Biochemist: The target is an amino acid adenylation domain-containing protein from Paenibacillus, possibly just one domain: DGSIEYLGRIDHQVKIRGYRIELGEVEAQLLTVDGIQKAVVTAWENEDGHKDLCAYIVASESMSLPELRNALQPKLPDYMIPTYVVQLDRFP

The starting minibinder is: QSKLEELREIAREVYKVFRRQAEESGNPEKAKIMKKEFRDFMKKMTRKAETEKDPEKLYNDFMNGLGELTPIFYKLFQ

This is the structural model for those sequences.
Amino acid sequence: DGSIEYLGRIDHQVKIRGYRIELGEVEAQLLTVDGIQKAVVTAWENEDGHKDLCAYIVASESMSLPELRNALQPKLPDYMIPTYVVQLDRFP
Amino acid sequence: QSKLEELREIAREVYKVFRRQAEESGNPEKAKIMKKEFRDFMKKMTRKAETEKDPEKLYNDFMNGLGELTPIFYKLFQ
């Protein structure tokens, strides 16, 4: 089936609090924030059985977590905003 | 193999962030827990790479595992 294979399995789609979230969309919105050069988002299952988002970023300057969350709030619904953000020196 | 080493470098970069926090905290017991969790994670992913040869599947498995490990590190320093 070419149309299914063309769309592929959306390997970065997860279900969070009843919503289907495309992780690539979260990554794309992170890349719109000034200074962010790379962004990778993954999900993990917390102790309550719900999934939360974790983002790994490379940025030109140090960024506080509250500043990043504030930049994302007008761009993403609350359930798509990462719970954890890790700023790395580089993403190899 | 090149893909595995790239993935290992990513994991080391994440670990470095939290190792720095552990050193600043002066809590050697939490640092020991982090080191063990990281070592176990790396060992598990290396074993997966011995049998999983699809680079995209290996990347996804590795990044999912890293996503599970990261909150453990965060919770150690709350």

Where do they meet?

Structural biologist: Binder helices 1 and 3 cover target strands bearing T42, W44, Y56 and Y84 to L88, plus the loop ending at P92. All structures and binding outcomes here are predictions, with no measured affinities behind them.

Biochemist: What about G67W with Y74W, in binder helix 3?

Structural biologist: G67 grazes target T42, W44 and Y56, while Y74 lies against target Y84 and hydrogen-bonds to V85's backbone. The pair is predicted to diminish binding. W67 reaches target V40, T42, Y56 and F91, and W74 meets W44, Y84 and V86. But the binder shifts, losing the V85 bond and binder M63's backbone bond to target T42. Crowding may be responsible, from either tryptophan.

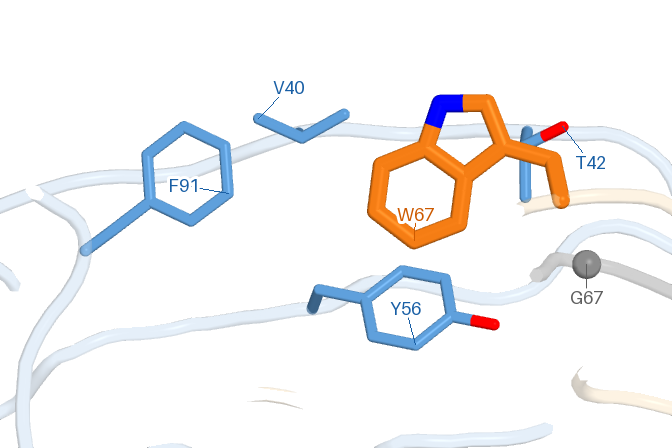
G67W beside target V40, T42, Y56 and F91, with the old side chain gray, the new orange and target residues blue. Each close-up shows one of several predicted models, with close polar atoms joined by dashes; the text follows the consensus of the predictions, so the two can differ.

Biochemist: And E6I, in helix 1?

Structural biologist: E6 only brushes target P92. Predicted binding stays about level, although isoleucine settles against that proline.

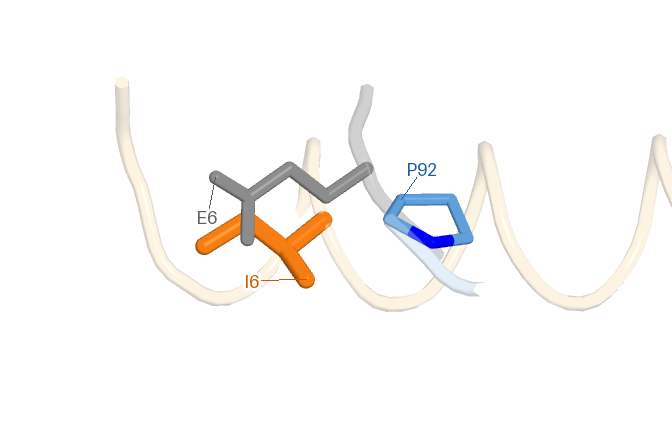
E6I near target P92.

Biochemist: What does P71A do?

Structural biologist: P71, in helix 3, rests against target W44 and Y84. Alanine is predicted to boost binding, so this variant becomes the reference. It touches the same rings, so contacts don't explain the gain. Proline lacks the backbone NH that helices use for hydrogen bonding, and alanine plausibly steadies the helix.

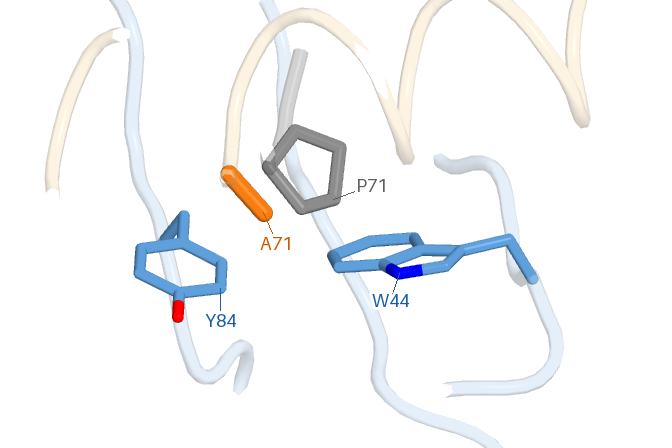
P71A with target W44 and Y84.

Biochemist: Next, Y74K?

Structural biologist: Y74 touches target Y84 and V85, bonding to the latter's backbone. The prediction hardly moves. Lysine keeps that bond and the Y84 contact, suggesting that a ring is dispensable.

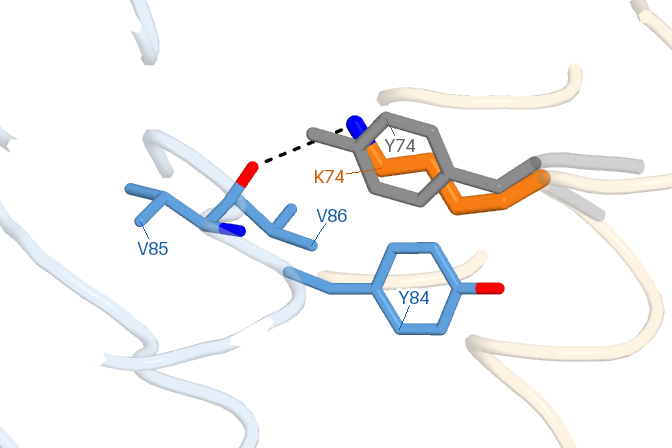
Y74K alongside target Y84, V85 and V86.

Biochemist: How about E56M with N60L?

Structural biologist: Neither helix 3 residue has a lasting partner in the reference. Together the substitutions leave predicted binding much the same. Both new side chains reach target Y6, and methionine also meets target I10, apparently to little benefit.

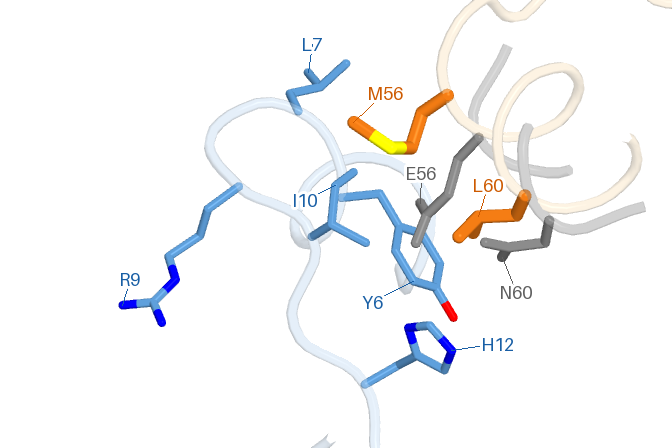
E56M and N60L near target Y6, I10 and H12.

Biochemist: And I10F with N64T?

Structural biologist: Binder I10, in helix 1, leans on target F91 and P92; N64, in helix 3, skims target T42, A43 and W44. This combination is predicted to boost binding and becomes the reference. F10 keeps both partners and adds target I4, Y56 and L88, while T64 meets W44. Binder A71 leaves W44, and binder E13 no longer sits near the like-charged target D89. Fuller hydrophobic packing around F10 is a plausible reason, but neither substitution is assessed alone.

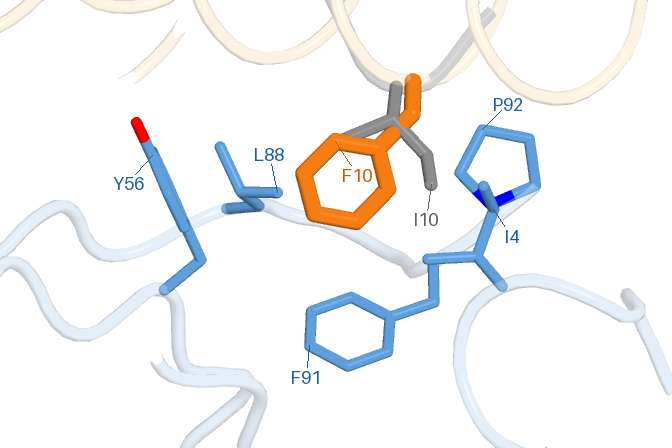
I10F amid target I4, Y56, L88, F91 and P92.

Biochemist: What happens with E68R?

Structural biologist: E68, in helix 3, lies against target W44. Reversing its charge makes little predicted difference. Arginine retains that contact and adds a hydrogen bond to target E45's backbone.

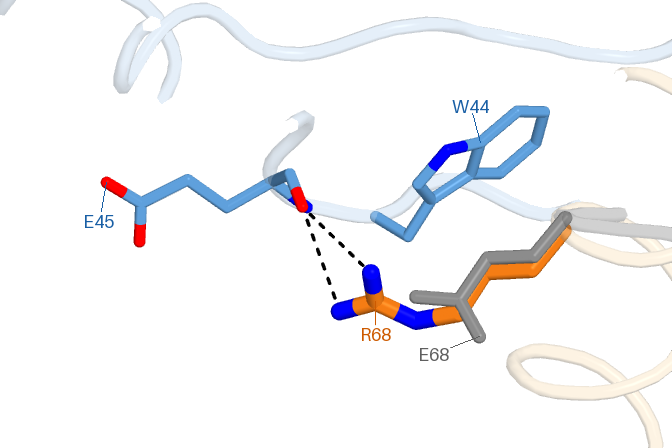
E68R beside target W44 and E45.

Biochemist: And E68M, at that same W44 contact?

Structural biologist: Predicted binding again holds steady. Methionine meets the target tryptophan, and binder A71 regains it. Position 68 seems indifferent to charge.

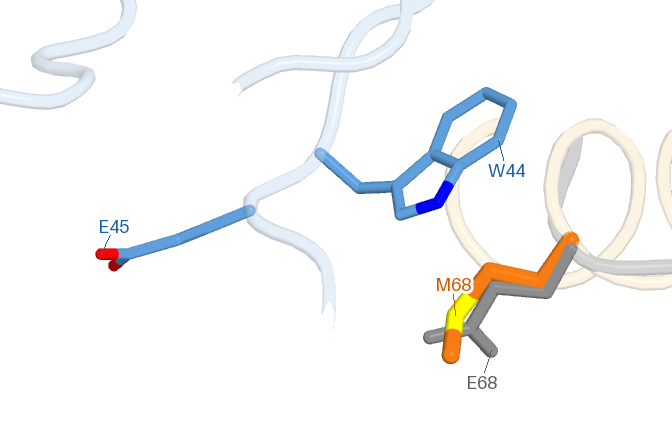
E68M next to target W44 and E45.

Biochemist: What about E6I with N27G?

Structural biologist: E6 now hydrogen-bonds to target S3, while N27 sits in a loop without a steady target partner. No real change is predicted. Isoleucine trades the bond for target G2, I4 and L7, and glycine stays clear. Binder L7 gains target L7, but binder E13 loses target P92, so the exchanges may cancel.

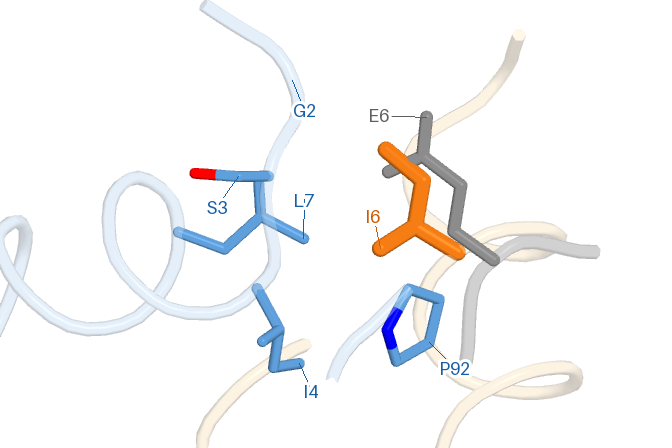
E6I near target G2, S3, I4 and L7.

Biochemist: How does V14T fare?

Structural biologist: V14, in helix 1, nestles against target Y56 and L88. The variant is predicted to bind about as well. Threonine keeps Y56 but loses L88; its valine-like shape may make the hydroxyl tolerable.

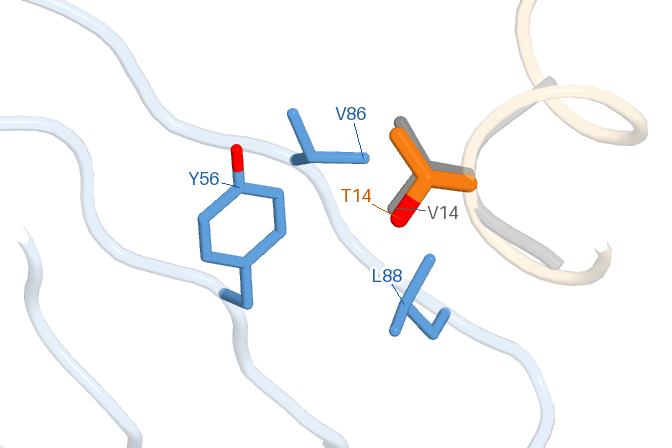
V14T with target Y56, V86 and L88.

Biochemist: And the binder's L7N?

Structural biologist: That helix 1 leucine touches target I4. Predicted binding is essentially unaltered. Asparagine finds no lasting partner, while binder F10 and M63 pick up target V40, perhaps compensating.

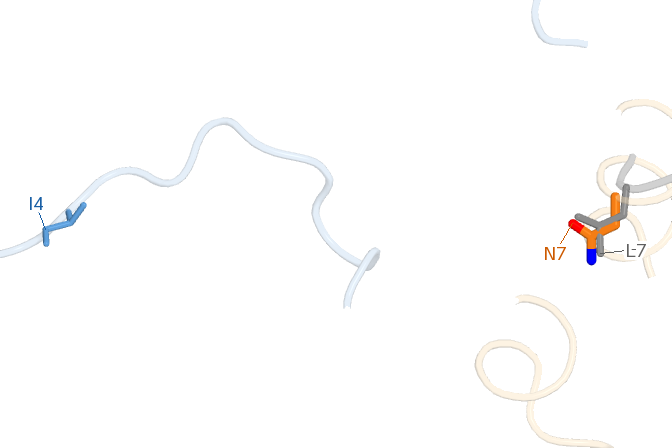
L7N near target I4.

Biochemist: What about E6K?

Structural biologist: It replaces the glutamate bonded to target S3, with little effect on the prediction. Lysine merely grazes target G2, I4 and P92, so that bond looks expendable.

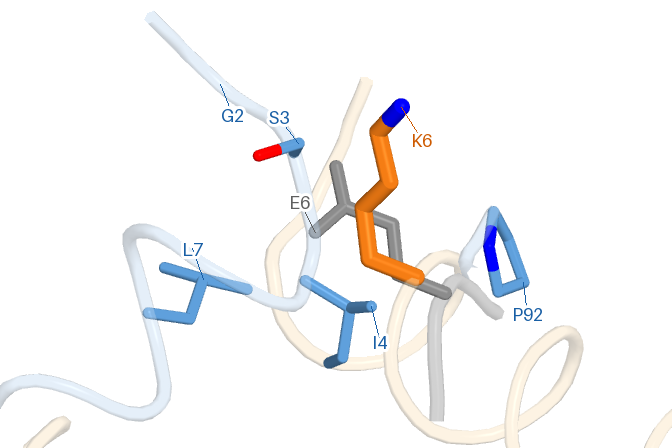
E6K near target G2, S3, I4 and P92.

Biochemist: Then E56S with E68A?

Structural biologist: Binder E56 brushes target I10, and E68 rests on target W44. Shortening both keeps predicted binding near the reference. Serine has no steady contact, while alanine still reaches W44. Binder T64 gains a bond to target A43's backbone, and binder V17 loses target L88. Neither glutamate appears essential.

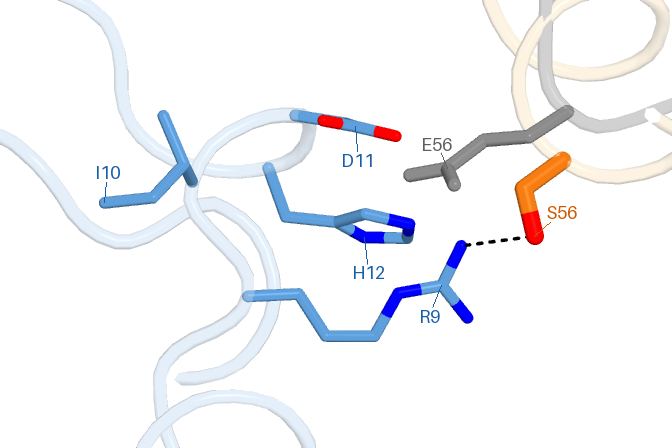
E56S near target R9, I10, D11 and H12.

Biochemist: What does T70L do?

Structural biologist: T70, in helix 3, touches target C54 and hydrogen-bonds to target Y56. Leucine is predicted to diminish binding. It contacts W44 and Y56 but cannot make that bond, and the backbone bonds from binder M63 to target T42 and binder L66 to target Y56 also disappear. A new salt bridge between binder K75 and target E47 apparently cannot compensate. The larger side chain probably disturbs the helix's close fit.

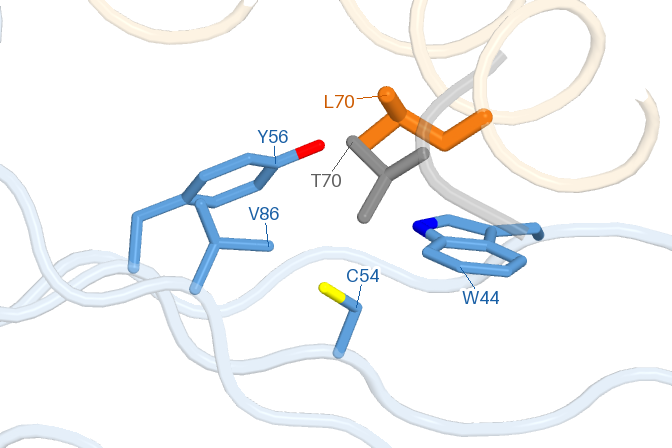
T70L among target W44, C54, Y56 and V86.

Biochemist: And E6R with E68L?

Structural biologist: The glutamates engage target S3 and W44, respectively. Binding is predicted to stay comparable. Arginine bonds to target G2's backbone instead, and leucine keeps W44, suggesting again that both positions are permissive.

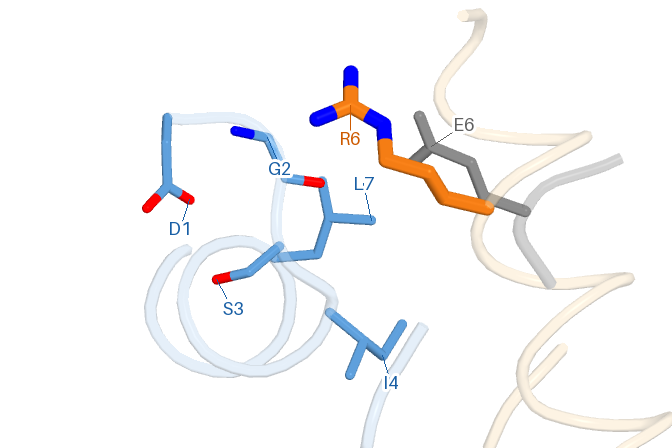
E6R near target G2, S3 and I4.

Biochemist: How about N60Q with E68R?

Structural biologist: N60 has no stable partner, and E68 touches target W44. The predicted effect is negligible. Glutamine hydrogen-bonds to target H12 and arginine retains W44, but binder E13 and V17 lose packing with target R90 and L88, respectively, possibly offsetting any gain.

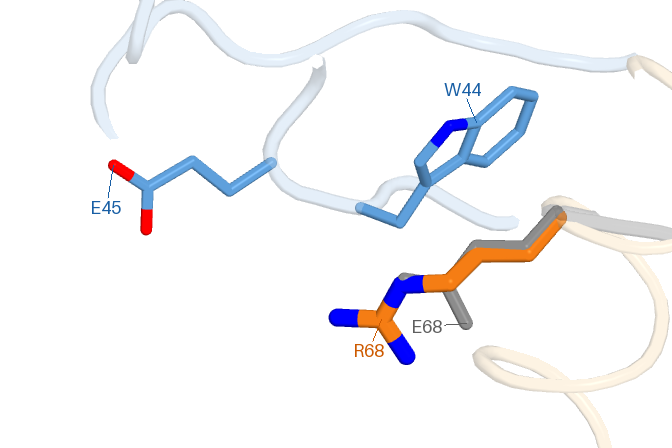
E68R by target W44 and E45.

Biochemist: And Y74Q?

Structural biologist: This removes the tyrosine that lies against target Y84 and V85 and bonds to V85's backbone. Predicted binding remains similar. Glutamine keeps only Y84, so even that bond seems optional.

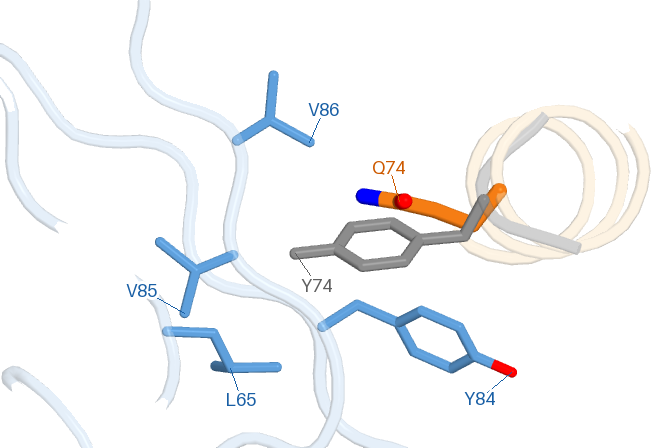
Y74Q beside target Y84, V85 and V86.

Biochemist: What about T70M?

Structural biologist: Again the threonine's contact with target C54 and bond to Y56 are at stake. Methionine is predicted to diminish binding sharply. It touches target C54, Y56 and V86, but the hydroxyl bond is gone, as are the backbone bonds of binder M63 and L66. Binder A71 swaps target Y84 for W44. As with leucine, added bulk, the missing hydroxyl or both could be responsible.

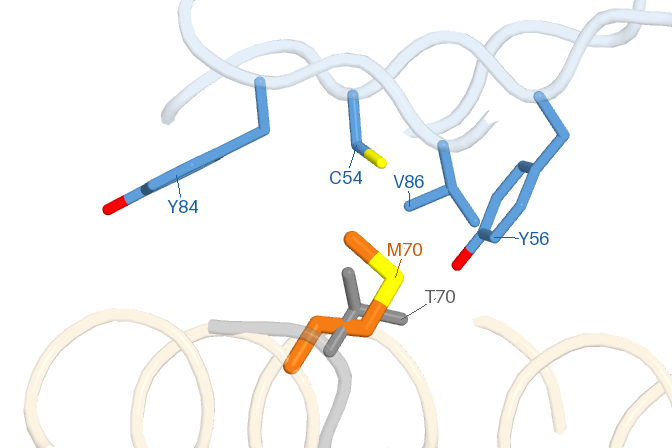
T70M among target C54, Y56, Y84 and V86.

Biochemist: Which design comes out best overall?

Structural biologist: The reference carrying P71A, I10F and N64T. Together they are predicted to boost binding greatly over the start, with a confidently modelled interface. Its sequence is: QSKLEELREFAREVYKVFRRQAEESGNPEKAKIMKKEFRDFMKKMTRKAETEKDPEKLYNDFMTGLGELTAIFYKLFQ

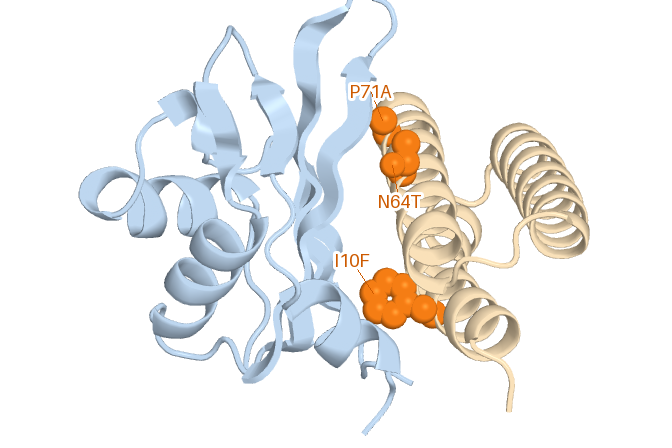
The final complex, with the target pale blue, the binder pale orange and side chains differing from the start as orange spheres.

Biochemist: So what does this target want from a binder?

Structural biologist: The predictions favor hydrophobic coverage from helix 1, with F10 among target I4, Y56, L88, F91 and P92, and V14, V17 and F18 along target Y56, V86 and L88. Binder E13 and R20 add salt bridges to target R90 and D89, though their worth is untested.

On helix 3, they favor small, hydroxyl-bearing threonine at 70, alanine over proline at 71, and T64 against target W44, supported only in combination with F10. Binder positions 6, 68 and 74 accept varied side chains, and extra contacts there bring no clear predicted gain.

Avoid large hydrophobic residues at 70 and paired tryptophans at 67 and 74. Every variant predicted to diminish binding loses binder M63's backbone bond to target T42, so preserve the close fit of helix 3 against target T42 and Y56.